Designing a nanobody against delta-endotoxin CytB

The surface of the fungal delta-endotoxin CytB covered by this nanobody ran from a helix, through a loop, onto several strands. It mixed aspartates and lysines with tyrosines and isoleucines, and it exposed backbone groups available for hydrogen bonding. All structures and outcomes described here were computed, and none was confirmed by experiment.

Target sequence: MANQKSTKFDNFSKLPSGLVHTSLEVTKYAGDYLKLEKDKSWYDWKSFKQSLDQYKGDDLTFDKYKEVTIDQHERTVQIMVDQIVKYLVDVLSIALGAAEIKALTATIQATFTTLKEKSSHGWLNFNKSSNGTNSSWEYRIQFAFPNPDIPDYFYALITTIKLEADITDESEWWGLVASSSKNFSAEIKAMELIVKEGFKDPNRK

Starting nanobody: QVQLVESGGALVQPGGSLRLSCAASGFTDRIVAMRWYRQAPGKEREWVAGMLLVVGRISYEDSVKGRFTISRDDARNTVYLQMNSLKPEDTAVYYCNVKSRPNYWGQGTQVTVSS

Predicted structure:
């Protein structure tokens, strides 16, 4: 039985040129499950999982969908970022080097401080709690990681993160720094896909 | 013709062990994953363990990690699920799934854990 091999990455978003088109097909496929209505939007994880289960090609596969809620009482942005990163690394089937972890950490930290502009490839949604004491950002992001030992494949991490805090004013989110302390909650839903070069979005003809 | 033949399901006491097997034959397309699912009465089928052959990864659902072991006979395209420290919550029909073109499912084997 083959053992999982350790790999190195220059950064987590950089793919060999031969895989870039295929990664865009994965982004389009995952994007079909974002539901946008005038008064609300959400990511339809149930339908996405069903479509993956029914996909007949051998150029995309997966093991499991994972979800967790991470709650922190009076803890810093930095602590929350570190916990989110640890969880996402645990979802992946490959070992990330220090440079990849640093880049992933920087990306996750940016979601606390520059939310409106950092989800360049995904959905971003702001909500206030019904009692007005909390607010949250929910967003979808995708990470892609090559494996140089198996060069016609890559790993896609599809995730949604709902980040909530005891913040009532949207602009206060933009003033957060690593040492800022709040009652943070992160609801993370994630799936690793193993994708072969040539995969095409099954929802496009 | 593609065939998946599951075996090994039985009635066993809590704390006991079973070994399930799934013999796969007749595949002409690449096999990319071999998996076990289970379905308890009145519930949806859930993934239990999987083997991603391309990348050599083995994964387990959290509630079975440390108790179940998936393995493969390289020569025969047979996948096994060794189930130790069985609990009543493990009672289900267990299904073999082989990911190729398309996905193939076995007919299932019943595991019952009861005193």
């Amino acid at each position: 039985m083959a053992n999982q091999k350790s790999t190195k990455f220059d950064n987590f978003s950089k793919l060999p040129s031969g895989l870039v088109h295929t990664s865009l097909e994965v982004t389009k496929y995952a994007g079909d499950y974002l539901k946008l209505e005038k008064d609300k939007s959400w990511y339809d994880w149930k339908s996405f999982k069903q479509s993956l289960d029914q996909y007949k090609g051998d150029d995309l596969t997966f093991d499991k969908y994972k979800e967790v809620t991470i709650d922190q009482h009076e803890r810093t942005v930095q602590i929350m970022v570190d916990q989110i990163v640890k969880y996402l690394v645990d979802v992946l089937s490959i070992a990330l080097g220090a440079a990849e972890i640093k880049a992933l950490t920087a990306t996750i930290q940016a979601t606390f401080t520059t939310l409106k502009e950092k989800s360049s490839h995904g959905w971003l949604n702001f909500n206030k709690s019904s009692n007005g004491t909390n607010s949250s950002w929910e967003y979808r992001i995708q990470f892609a990681f090559p494996n140089p030992d198996i060069p016609d494949y890559f790993y896609a991490l599809i995730t949604t993160i709902k980040l909530e805090a005891d913040i009532t004013d949207e602009s206060e989110w933009w003033g957060l720094v690593a040492s800022s302390s709040k009652n943070f909650s992160a609801e993370i839903k994630a799936m690793e896909l193993i994708v072969k070069e040539g995969f095409k979005d099954p929802n496009r003809k | 013709q593609v065939q998946l033949v599951e075996s090994g399901g039985a009635l066993v006491q809590p704390g006991g062990s079973l070994r399930l097997s799934c013999a796969a034959s007749g595949f002409t397309d690449r096999i990319v994953a071999m998996r076990w699912y289970r379905q308890a009465p009145g519930k949806e089928r859930e993934w239990v363990a999987g083997m991603l052959l391309v990348v050599g990864r083995i994964s387990y659902e959290d509630s079975v990690k440390g108790r179940f072991t998936i393995s493969r006979d390289d020569a025969r395209n047979t996948v096994y699920l060794q189930m130790n420290s069985l609990k009543p919550e493990d009672t289900a029909v267990y299904y073999c799934n082989v990911k190729s073109r398309p996905n193939y499912w076995g007919q299932g084997t019943q595991v019952t854990v009861s005193s």

Residues are numbered sequentially along each chain, without an antibody numbering scheme. In the starting model, the nanobody's CDR3 lay along the target's D53 to D58, CDR1 reached D58, T61 and Y153, and CDR2 met D63, Y153, Y155 and I194. Each candidate carried mutations in the nanobody and was compared with the template, the best design up to that point.

The predicted effect of the first candidate, R101S in CDR3, was weaker binding. The arginine had rested against the target's D58, where a long, positive side chain suited an acidic neighbor. With the much shorter serine, the complex could not be modelled reliably, and the starting design remained the template.

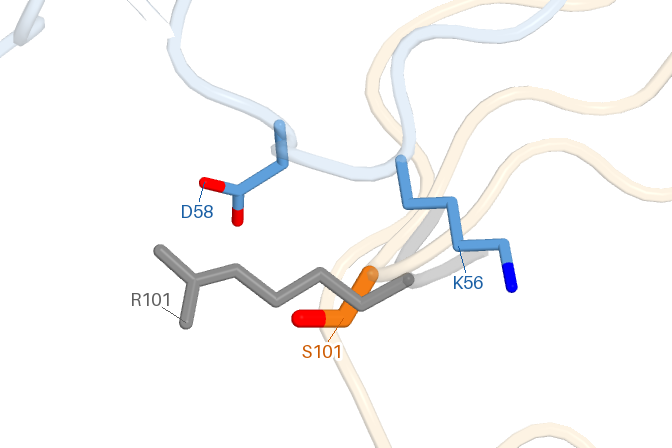
R101S near the target's K56 and D58, with the old side chain in gray, the new one in orange and target residues in blue. Each close-up shows one of several predicted models, with close polar atoms joined by dashes; some don't hold up in repeat predictions, and the text doesn't count them.

For R30W in CDR1 with V55F in CDR2, the predicted binding verdict was unfavorable. R30 had hydrogen-bonded to the target's Y153, though close to the similarly charged K196, and V55 had leaned on the target's Y155. The larger aromatic rings may have fitted poorly, but no dependable pose emerged to show this.

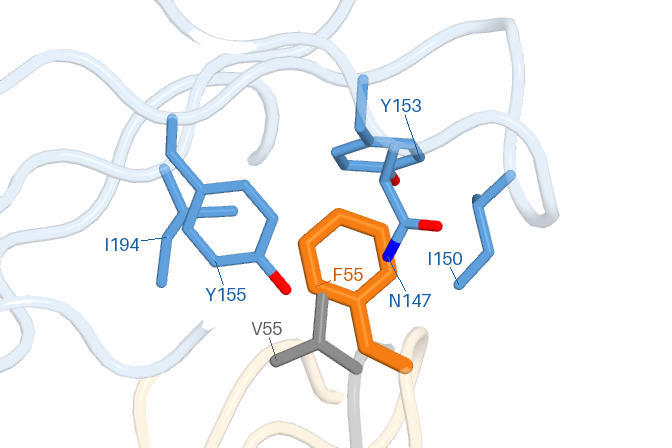
V55F with the target's N147, I150, Y153, Y155 and I194.

The combination of V55T, S59P and N103D was a predicted setback, and its placement was uncertain. Threonine brought a hydroxyl to the nonpolar contact with the target's Y155, and proline removed the hydroxyl that had bonded to D63. In CDR3, aspartate lacked the amide donor with which N103 could bond to the backbone of the target's D53. Any of these could have contributed.

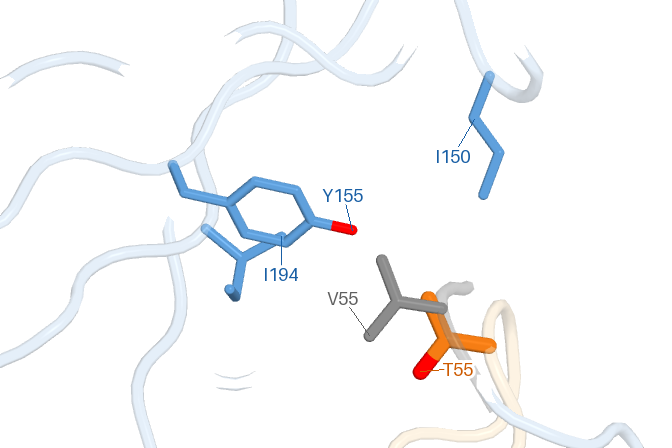
V55T laid onto the earlier pose, near the target's I150, Y155 and I194.

With R57V in CDR2 and S100T in CDR3, binding was predicted to strengthen. R57 had formed salt bridges with the target's D63 and E192 but also lay near its positive K64. Valine gave up both the attraction and the repulsion while keeping contact with S93, and T100, like the serine before it, only grazed the target's loop. Elsewhere, R101 gained a backbone hydrogen bond to the target's G57, while W47 lost its bond to D63 and P102 eased away from K56. Neither mutation could be credited alone, and both entered the template.

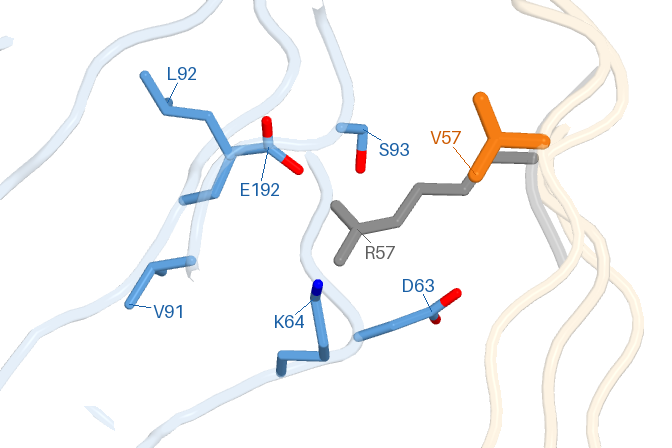
R57V among the target's D63, K64, V91, L92, S93 and E192.

For R30E, V32Y and R35N together in CDR1, the computed verdict was strongly unfavorable. In the new template, R30 paired with the target's D58 and bonded to Y153, while V32 fitted against D58 and T61. R35 bonded to T61 and the F62 backbone and formed a salt bridge with D63. The candidate altered charge, bulk and reach at once and yielded no trustworthy pose.

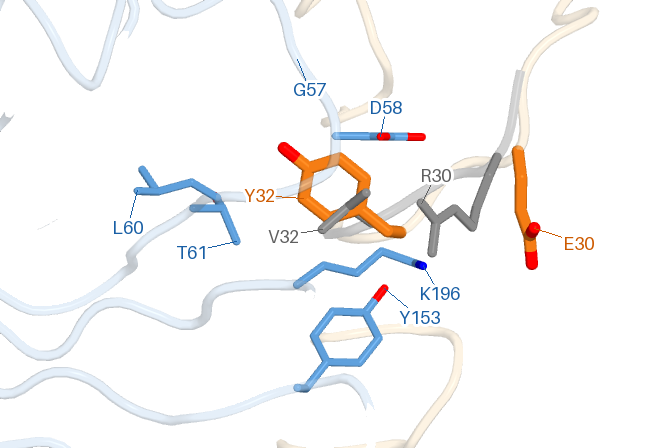
V32Y and R30E laid onto the earlier pose, with the target's G57, D58, L60, T61, Y153 and K196.

Pairing L52I in CDR2 with R101S was a predicted setback. Isoleucine kept the leucine's contacts with the target's D63 and I194 and added T61, and V55 reached the target's Y153. Serine, however, lost the arginine's backbone bond to G57 and only brushed that loop, a loss that may have outweighed the added packing.

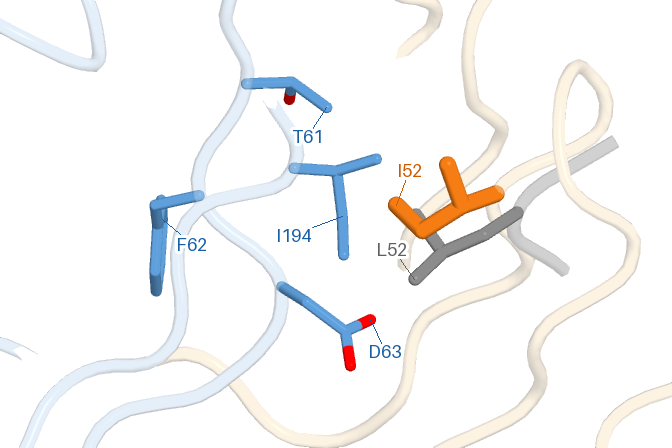
L52I beside the target's T61, F62, D63 and I194.

The computed effect of V54M in CDR2 with K99W in CDR3 was much weaker binding. V54 had sat against the target's Y153, and K99 had donated hydrogen bonds to the backbone of Y55 and G57. A rigid indole could hardly imitate lysine's flexible, charged tip, which offered one explanation, although the candidate's position was unresolved.

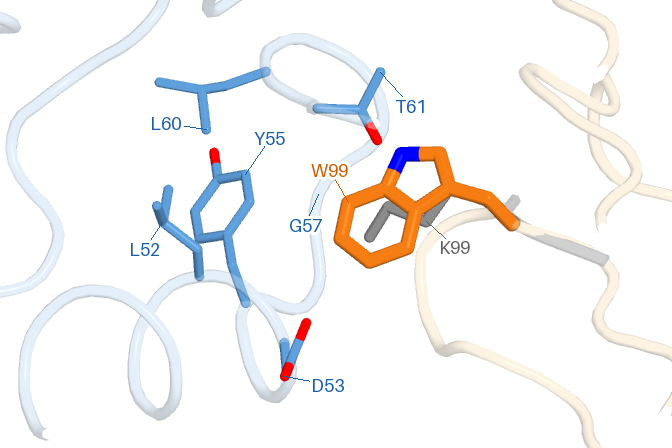
K99W laid onto the earlier pose, amid the target's L52, D53, Y55, G57, L60 and T61.

The predicted verdict on G50R with V54N, both in CDR2, was strongly unfavorable. G50 had been just within reach of the target's D63. Arginine offered a complementary charge but needed far more room, and asparagine put a polar amide where valine had met Y153. No reliable complex was obtained.

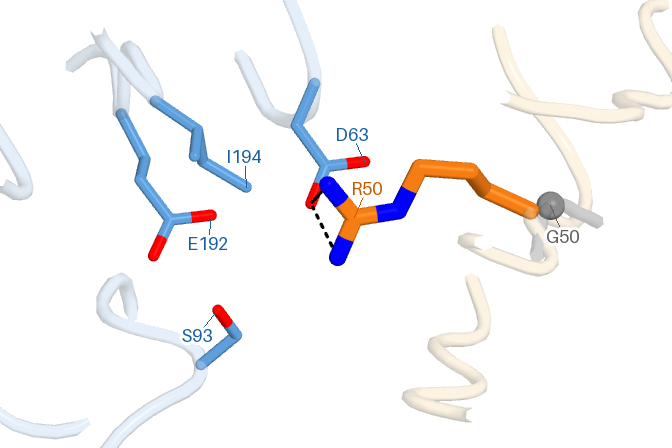
G50R near the target's D63, S93, E192 and I194.

V54D with R101E amounted to a large predicted setback, again without a settled pose. Aspartate replaced the nonpolar partner of the target's Y153, and glutamate reversed the charge beside its D58. Burial of one carboxylate and repulsion of the other were plausible costs.

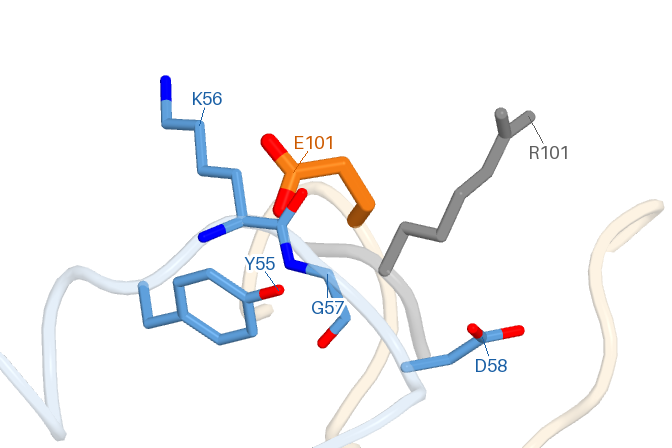
R101E laid onto the earlier pose, beside the target's Y55, K56, G57 and D58.

With R30M, G50Y and L52E, binding was expected to be far weaker. Methionine could not reproduce the polar links of R30 to the target's D58 and Y153, and tyrosine added a ring where there had been no side chain. Glutamate put a negative charge where leucine had touched the acidic D63 and nonpolar I194. The model was too uncertain to separate these effects.

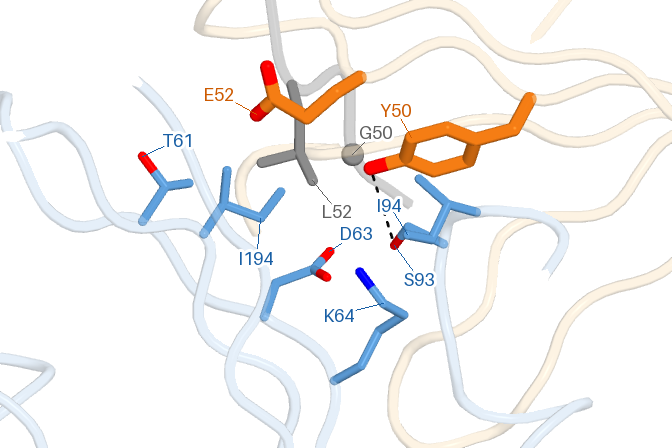
L52E and G50Y with the target's T61, D63, K64, S93, I94 and I194.

For V57F with T100V, the computed verdict was strongly unfavorable. Phenylalanine enlarged the side chain next to the target's S93, and valine removed a hydroxyl at the fringe of G57 and D58. With no credible pose, the contacts did not reveal the cause.

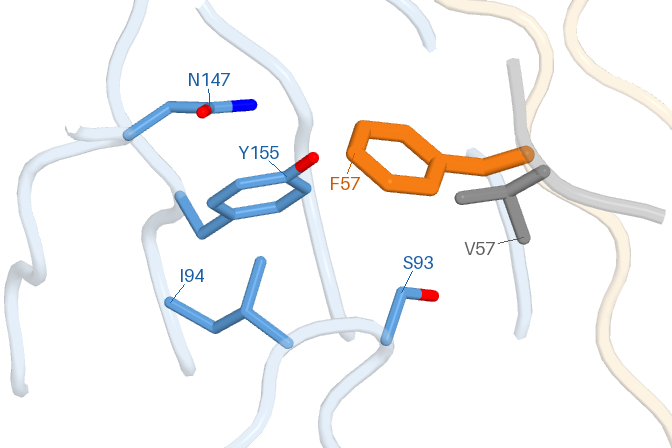
V57F near the target's S93, I94, N147 and Y155.

R30E alone was a large predicted improvement and entered the template. The glutamate made no lasting contact, giving up the arginine's links to the target's D58 and Y153. V32 also loosened and R35 lost its bond to T61, while L52 gained contact with the target's T61 and W105 with D53. These changes did not readily explain the gain, though a negative charge may have better suited the target's nearby K196. The result pointed to V32Y, R35N or both as the trouble in the earlier CDR1 combination.

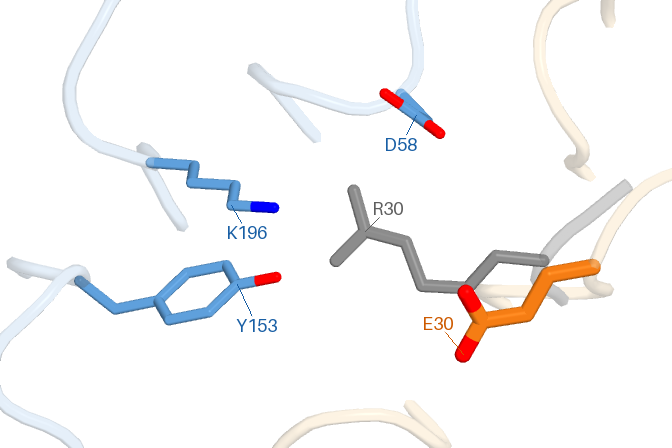
R30E with the target's D58, Y153 and K196.

The predicted effect of S59T in CDR2 was much weaker binding. Serine had hydrogen-bonded to the target's D63 and nestled against K64, whereas threonine lost both contacts and only skimmed D63 and S93. Its extra methyl group probably kept the hydroxyl from its former position, showing how costly a conservative mutation could be.

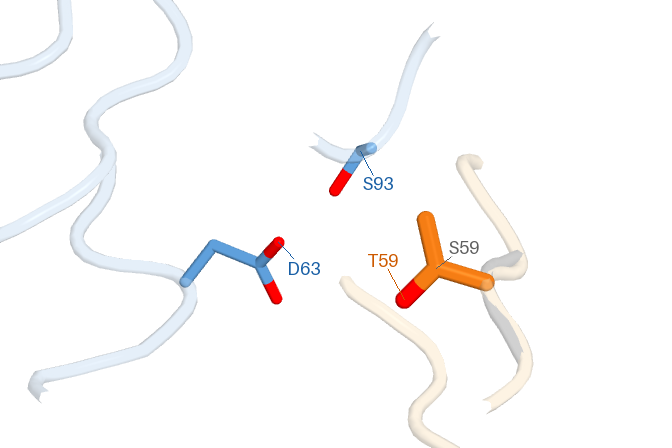
S59T near the target's D63 and S93, with the old binder laid onto the new pose.

The predicted verdict on V32P with A33Q in CDR1 was strongly unfavorable. Both original residues lightly touched the target's T61, and V32 also grazed D58. Proline may have distorted the loop, or glutamine may have lacked room, but the pose was too doubtful to tell.

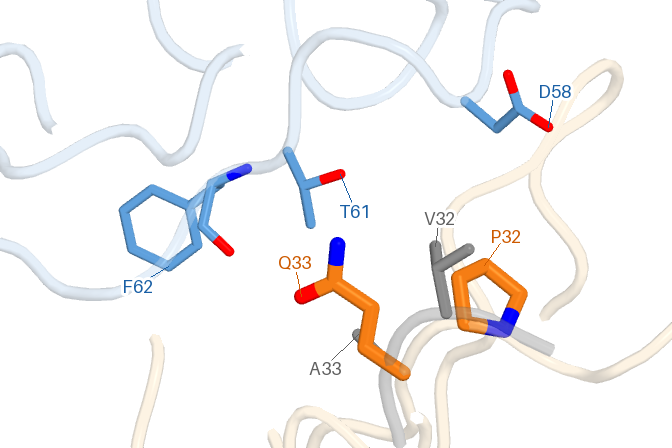
V32P and A33Q laid onto the earlier pose, with the target's D58, T61 and F62.

L52I, R101S and P102D together were a predicted improvement and became the template. Proline had only brushed the target's K56, whereas aspartate lay against it and formed a salt bridge. S101 gave up contact with D58 but kept the backbone bond to G57, and I52 retained the contacts with T61, D63 and I194. V32 settled back onto the target and V55 reached Y153, while W105 left D53. The salt bridge plausibly explained why a previously unfavorable pair of mutations now formed part of a gain, but the template had also acquired R30E, so P102D was not isolated.

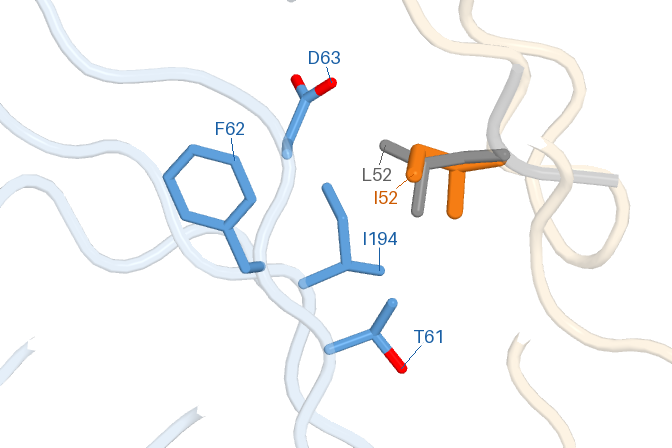
L52I with the target's T61, F62, D63 and I194.

With A33Y and V54Y, binding was expected to be far weaker. Large rings replaced an alanine close to the target's T61 and the valine against its Y153. Crowding was a reasonable inference, though the complex could not be placed with confidence.

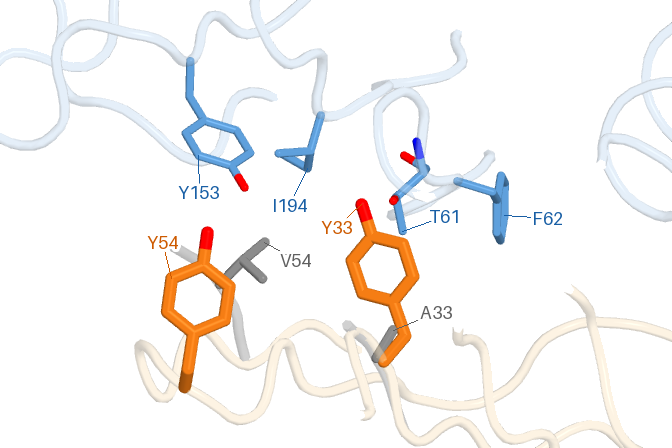
V54Y and A33Y laid onto the earlier pose, with the target's T61, F62, Y153 and I194.

The best design overall carried R30E, L52I, R57V, S100T, R101S and P102D. It had a confidently modelled interface and was predicted to bind far better than the starting nanobody.

Final nanobody: QVQLVESGGALVQPGGSLRLSCAASGFTDEIVAMRWYRQAPGKEREWVAGMILVVGVISYEDSVKGRFTISRDDARNTVYLQMNSLKPEDTAVYYCNVKTSDNYWGQGTQVTVSS

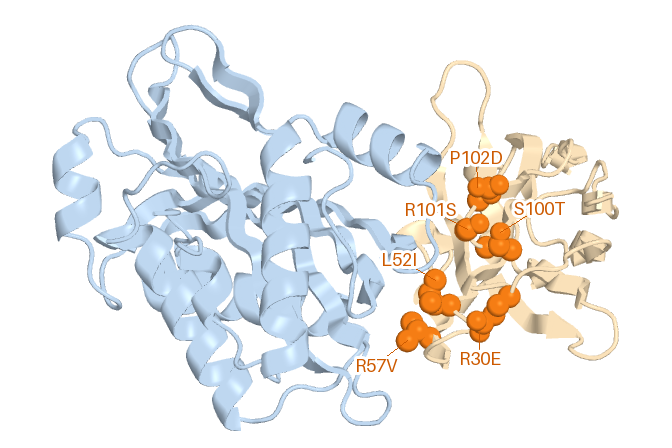
The final complex, with the target in pale blue, the nanobody in pale orange and the side chains that differ from the start as orange spheres.

The predictions favored compact nonpolar residues on the nanobody: I52 against the target's T61, D63 and I194, V32 against D58 and T61, and valines at 54, 55 and 57 along I150, Y153, Y155, I194 and S93. They favored serine at 59 for bonding to the target's D63, and they retained hydrogen bonds to the target's backbone from R35 (to F62), K99 (to Y55 and G57), S101 (to G57) and N103 (to D53). Acidic residues complemented the target's lysines, with D102 meeting K56 and the framework's E44 and D62 meeting K46 and K66. Glutamate was also preferred to arginine at 30, despite making no steady contact.

The clearest things to avoid were threonine at 59 and, in the starting context, serine at 101 on its own. Candidates with bulky residues at 32, 33, 50 or 57, or any tested replacement for V54 or K99, were also predicted to fare much worse, although those mutations were only tried in combination.